Mutating a minibinder against a DUF5680 protein

The target is a DUF5680 domain-containing protein.

Target sequence: MSYKDLPKNVLAHFLNVANKSTYANKDAPKVESSRLKSEDYHFEKDGLIYHDTYFGVRDFIGEEIVYQDEKPSWGANYYGFILDEGIDEKEVYGFLRKALIQEYERSVPVRGPRKFVASDWEYRFSIDGDLVRFVGKEEILFNGKIVYRCFVHGGYIQ

Starting binder: GPRDQDEEDDELIARLDPRIEEYEEIAEPLEEAIDDIEDALDYMAPRLKNPGNAARYAELERQLEAVKAQYRAVLEPLGEASIASWLIARRQ

Modelled complex:
Amino acid sequence: MSYKDLPKNVLAHFLNVANKSTYANKDAPKVESSRLKSEDYHFEKDGLIYHDTYFGVRDFIGEEIVYQDEKPSWGANYYGFILDEGIDEKEVYGFLRKALIQEYERSVPVRGPRKFVASDWEYRFSIDGDLVRFVGKEEILFNGKIVYRCFVHGGYIQ
Amino acid sequence: GPRDQDEEDDELIARLDPRIEEYEEIAEPLEEAIDDIEDALDYMAPRLKNPGNAARYAELERQLEAVKAQYRAVLEPLGEASIASWLIARRQ
């Protein structure tokens, strides 16, 4: 399926750049909250806008939208949580960012690579569908035990 | 001159679109190979206690990294050409 107004090749390229310019980049600045107590990231290039809004810490919910000419054209919702009450969330999210900044070659450049390992930490991401419509799940394991899970889904907005 | 921006834009698109198509033709089998190798790795991951499976898994990991490098080398110019063509078409 081809979307003439925002082709998949264009969107995929933009998302790859936007993702590495926002949350996954530890030096990327947040922007002003768009909703009460939200955390927000914003990126613009070539007439496209990426905006990410989320809430929470150990459990979190959020949404990223790509705008074309100020019209929402693609988006993803996500809900994630830490499963181990004793684990420091800063360590989990530190590793998550390392995974999300990795180079990856997937048809849906959302979240991180299929697998990334560093020391006792492992990141996994599985996805069903493509940029048009997808459902995905990411997990982080510490010493072989799942300590974090996030569900994501999204697609084109008409 | 008597030529306008639309005529120059049409000429640029005419050069870019065949290159986009060429890149897509190169990328498609690489993407399929990545998917196939990743599926094989997923199948073998719970079966690594067998030394033969462990050796094959490691070989598949090396193959995957090589194919991914080739895919990245195609994806970058594909994306750049696709954006250029798309931006030009939007001006019309």

Every structure and binding outcome here is a computed prediction, with no affinity measurements behind it.

The first mutant is p.Trp86Met. In the binder's second helix, Trp86 rests against the target's Pro7, Val10, Leu48 and Gln68 and hydrogen-bonds to the backbone of its Asp5. Does this mutation loosen the binder's hold?

Prediction: Yes, the hold is reduced. The mutant has no reliable docked position. Methionine is hydrophobic, but probably cannot replace the broad ring and its hydrogen-bond donor.

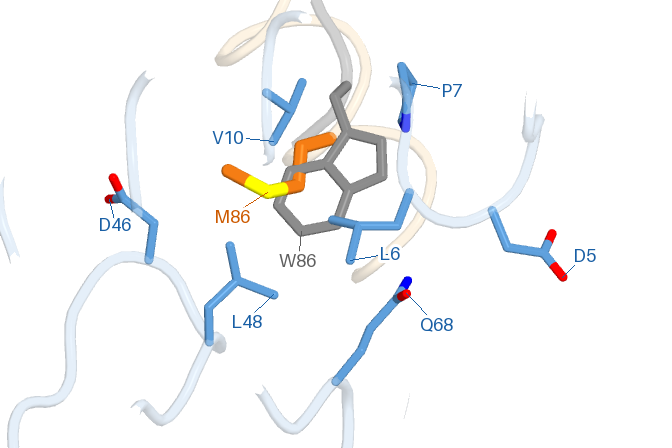
Overlay of p.Trp86Met near target Asp5, Pro7, Val10, Leu48 and Gln68, with the old side chain gray, the new one orange and target residues blue. These views use one predicted model apiece and draw its polar contacts as dashes; the text follows the consensus of the predictions, so the two can differ.

Binder Arg72, also in the second helix, forms a salt bridge with target Glu105. Briefly: p.Arg72Leu and binding?

Prediction: No real effect. Leucine finds no lasting contact, which suggests the bridge is dispensable. The starting design remains the running best.

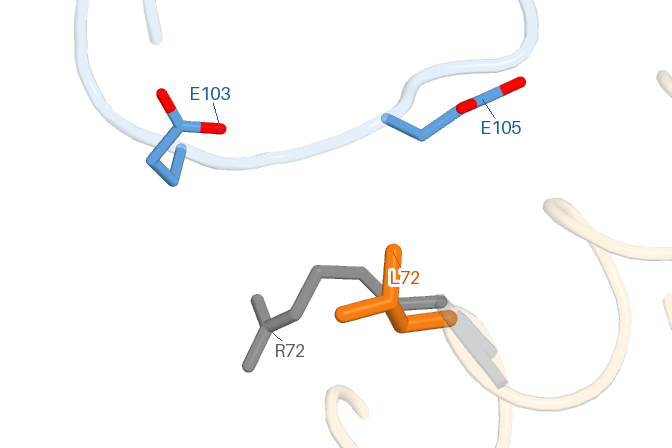
The p.Arg72Leu site with target Glu103 and Glu105.

Back to binder Trp86 and its seat on the target's Pro7, Val10, Leu48 and Gln68. Does p.Trp86Gln tend to improve or spoil binding?

Prediction: It tends to spoil it. The binder docks differently, and glutamine keeps no consistent contact. Methionine offers a hydrophobic chain and glutamine a hydrogen-bond donor, but this site seems to prefer a large ring that supplies both.

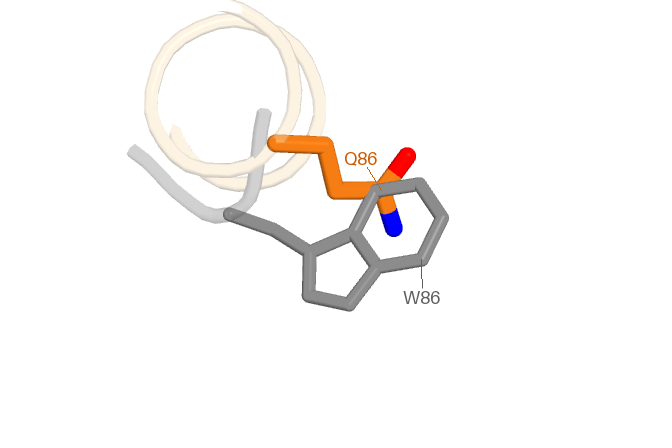
Overlay of p.Trp86Gln, with no target residue close enough to draw.

In the binder's first helix, Asp42 makes a salt bridge with target Arg114. Is p.Asp42Phe an upgrade or a downgrade?

Prediction: A downgrade. Phenylalanine lies against target Lys115 and Arg124, and binder Arg72 gains contact with target Glu103. That packing apparently fails to repay the loss of an acid beside a basic patch.

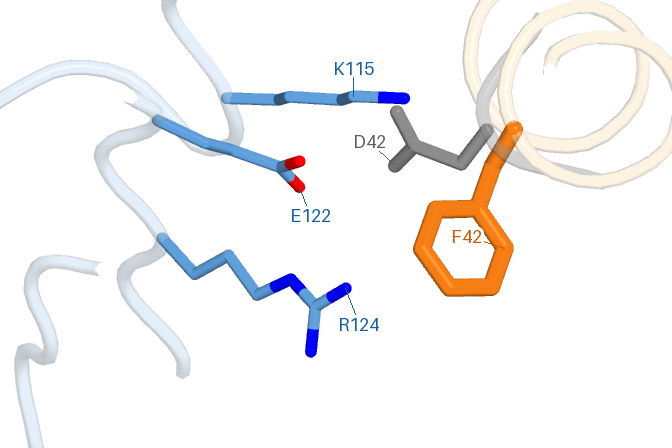
Overlay of p.Asp42Phe with target Lys115, Glu122 and Arg124.

Binder Leu87, late in the second helix, leans on target Asp46. Should p.Leu87Gln be avoided?

Prediction: No, it boosts binding, and this mutant becomes the running best. Glutamine only grazes Asp46, while binder Arg72 picks up contact with target Glu103. A polar side chain may suit an acidic neighbor better than leucine does, though the contacts offer no clear explanation.

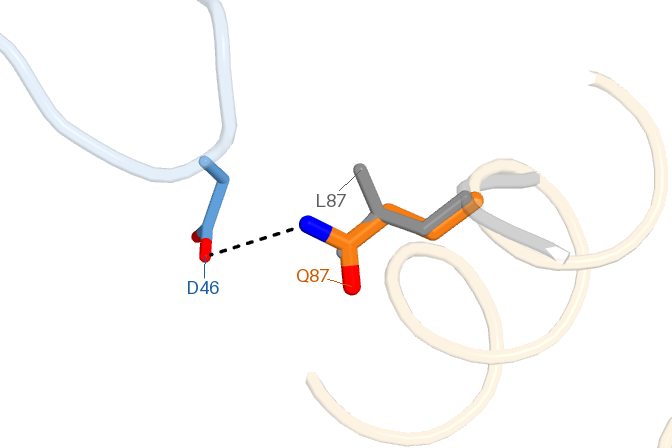
The p.Leu87Gln site with target Asp46.

Binder Ile20, in the first helix, just brushes target Asn9. Does p.Ile20Asp strengthen or weaken the complex?

Prediction: It weakens it greatly. The binder sits differently, and aspartate has no regular partner on the target. So faint an original contact hardly explains this; perhaps isoleucine supports the binder's own fold.

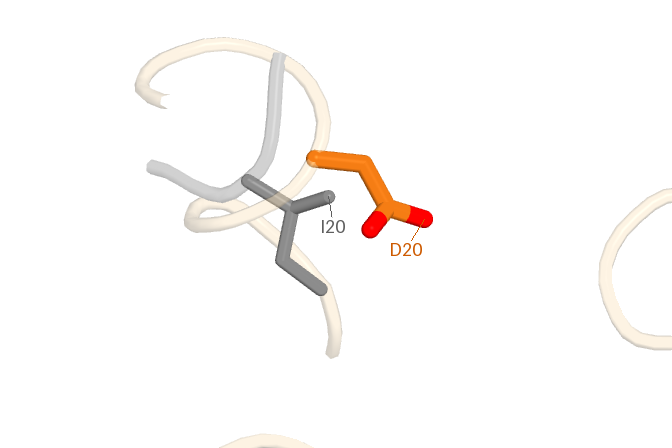
Overlay of p.Ile20Asp, with no target residue near enough to show.

Binder Asp42 still pairs with target Arg114. Does p.Asp42Glu reduce the binder's hold?

Prediction: No, the hold is essentially unaffected, and the running best stands. Glutamate keeps the salt bridge. Taken with the phenylalanine mutant, this suggests that charge matters more here than exact length.

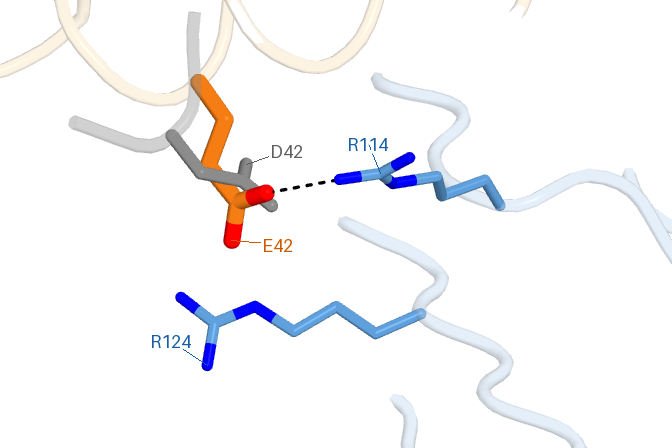
The p.Asp42Glu site with target Arg114 and Arg124.

Binder Glu24, in the first helix, hydrogen-bonds to target Asn9. In short: p.Glu24Asp and binding?

Prediction: It impairs it severely. Aspartate, one carbon shorter, loses the bond, so reach seems to matter here. Other contacts reshuffle: binder Tyr23 meets Asn9 as Ser82 leaves it, and target Arg114 trades binder Glu38 and Asp42 for Asp35.

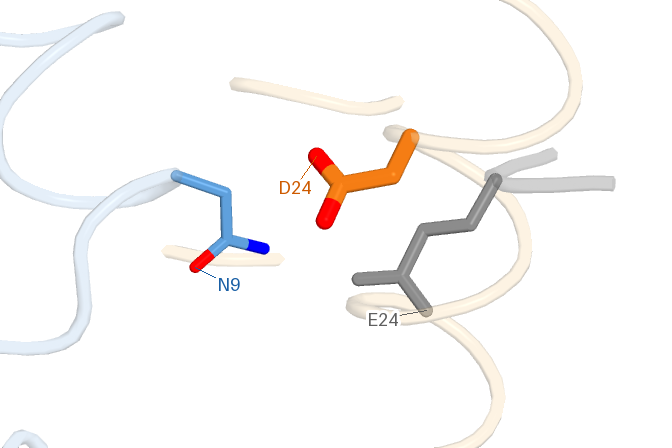
The p.Glu24Asp site with target Asn9.

Binder Lys68, in the second helix, lies against target Glu105. Would p.Lys68Glu improve or spoil binding?

Prediction: It spoils it badly. The new glutamate scarcely reaches target Glu105 and Arg106. Binder Glu31 also loses its hydrogen bonds to target Ser107, and binder Asp39 its salt bridge to Arg114. Repulsion from Glu105 is a likely cause.

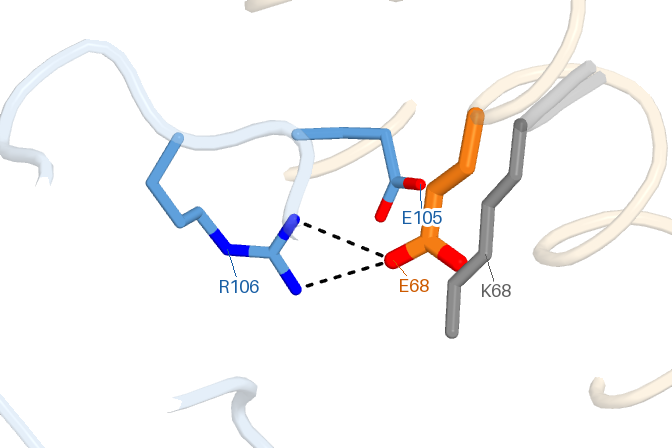
The p.Lys68Glu site with target Glu105 and Arg106.

Binder Leu75, further along that helix, has no persistent contact with the target. For binding, is p.Leu75Tyr an upgrade or a downgrade?

Prediction: Neither; a sideways move that is not kept. Tyrosine meets target His13, Glu105 and Arg106, with hydrogen bonds to His13 and the Arg106 backbone. But binder Glu76 ends up near the like-charged Glu105, and binder Glu31, Lys68 and Ser82 give up contacts. Gains and losses may cancel.

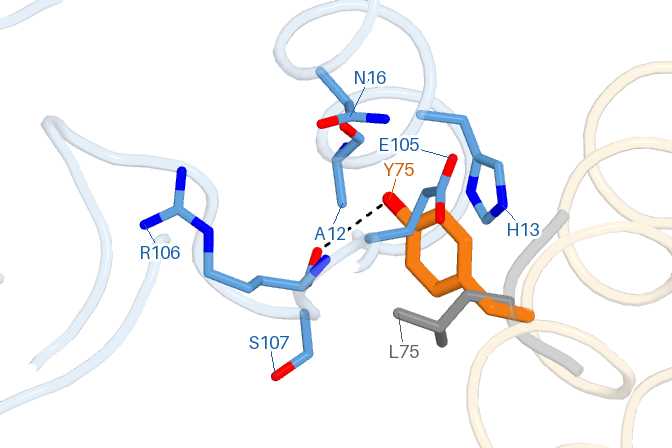
The p.Leu75Tyr site with target His13, Glu105, Arg106 and their neighbors.

Binder Ile83, in the second helix, nestles against target Val10, His13 and Asp46. Is p.Ile83Glu one to avoid?

Prediction: Yes, binding drops sharply. No trustworthy docking emerges. A carboxylate is probably a poor fit against hydrophobic Val10 and next to acidic Asp46.

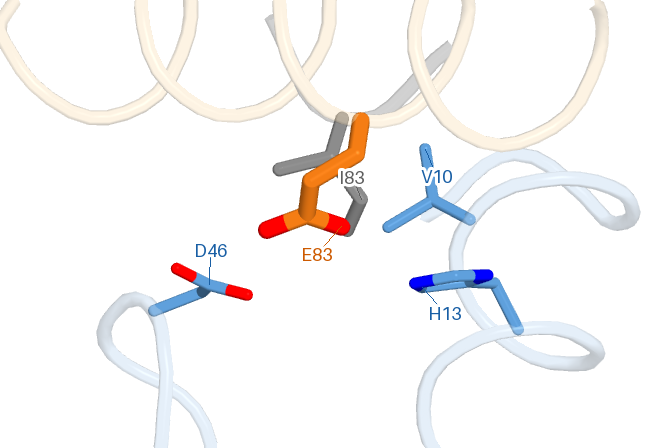
Overlay of p.Ile83Glu with target Val10, His13 and Asp46.

Binder Glu31, in the first helix, hydrogen-bonds to the side chain and backbone of target Ser107. Does p.Glu31Ser make the complex stronger or weaker?

Prediction: Neither, and the running best is unchanged. Serine makes no sustained contact. The lost bonds may be worth little because water can satisfy the same groups.

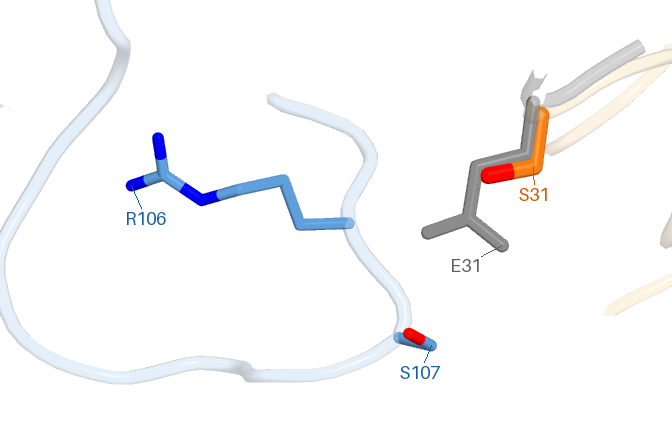
The p.Glu31Ser site with target Arg106 and Ser107.

Binder Glu38, also in the first helix, rests on target Arg114 and forms a salt bridge with it. Does p.Glu38Leu weaken the binder's hold?

Prediction: No, the hold becomes firmer, and the mutation joins p.Leu87Gln in the running best. Leucine stays against Arg114, although the bridge goes, as does a hydrogen bond from binder Glu31 to target Ser107. Covering arginine's hydrocarbon stem may be worth more here than matching its charge. Removing an acid near target Glu105 could also help.

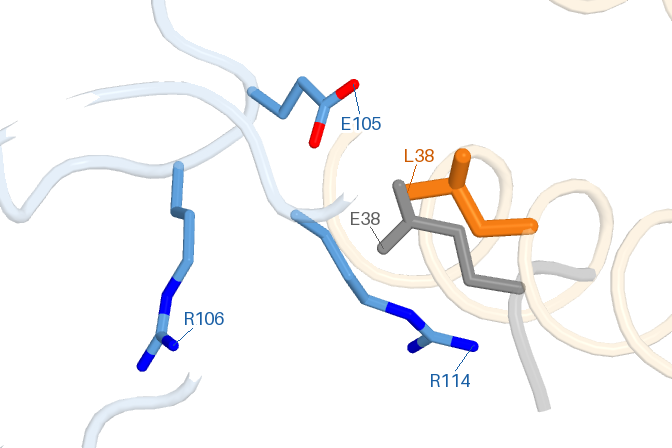
The p.Glu38Leu site with target Glu105, Arg106 and Arg114.

The binder's new Leu38 touches target Arg114. Briefly: p.Leu38Tyr and binding?

Prediction: It improves it, so tyrosine replaces leucine in the running best. It lies against target Arg114 and Glu105 and hydrogen-bonds to the latter. Binder Glu31 regains its bond to target Ser107, and binder Tyr71 gains one to the Arg106 backbone, while Ile83 and Trp86 shed contacts with target Asp46 and Leu6, respectively. Tyrosine seems to preserve leucine's uncharged bulk while adding a well-placed hydroxyl.

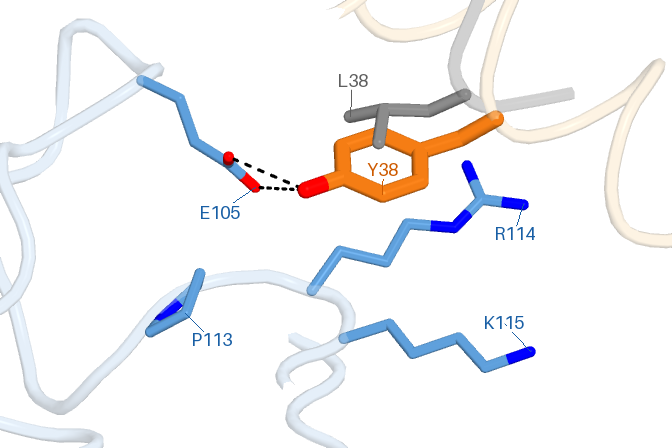
The p.Leu38Tyr site with target Glu105, Pro113, Arg114 and Lys115.

Binder Tyr71, in the second helix, sits against target Glu105 and Arg106 and hydrogen-bonds to the backbone of Arg106 and Ser107. Does p.Tyr71Phe tend to improve or spoil binding?

Prediction: It spoils it by a wide margin, leaving no dependable docked arrangement. Only the hydroxyl is removed, so its bonds to the target loop are probably central.

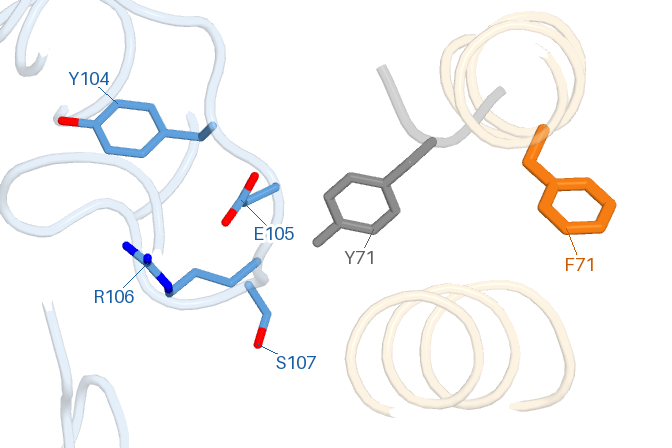
Overlay of p.Tyr71Phe with target Tyr104, Glu105, Arg106 and Ser107.

The best design overall carries p.Leu87Gln and p.Glu38Tyr, the latter reached by way of leucine. It is predicted to bind far better than the starting design, with a confidently modelled interface.

Final binder: GPRDQDEEDDELIARLDPRIEEYEEIAEPLEEAIDDIYDALDYMAPRLKNPGNAARYAELERQLEAVKAQYRAVLEPLGEASIASWQIARRQ

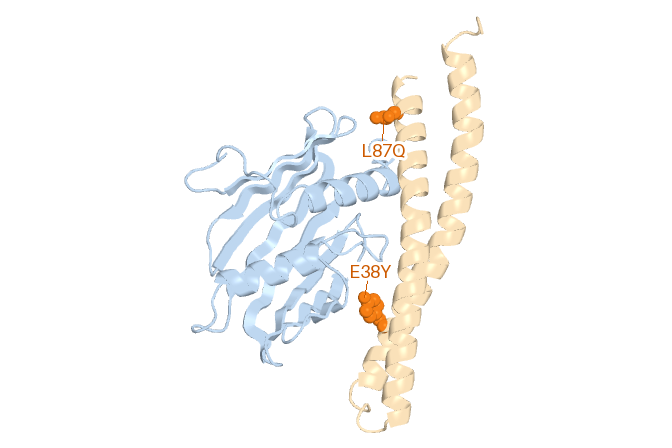
The final complex, with the target pale blue, the binder pale orange and the side chains that differ from the start as orange spheres.

So what does this target want? Around its Pro7, Asn9 and Val10, the predictions favor a binder with tryptophan at 86, hydrophobic isoleucine at 83 and the full reach of glutamate at 24. They also favor keeping binder Ile20 and placing glutamine rather than leucine at 87.

Along the target's Glu105 to Ser107 and Arg114, they favor tyrosines at binder positions 38 and 71, lysine at 68 and either acid at 42. Binder positions 31, 72 and 75 tolerate the substitutions tried. The predictions argue against acids at 20, 68 or 83, shortening Glu24, trading the charge at 42 for a ring, shrinking Trp86 and removing the hydroxyl of Tyr71.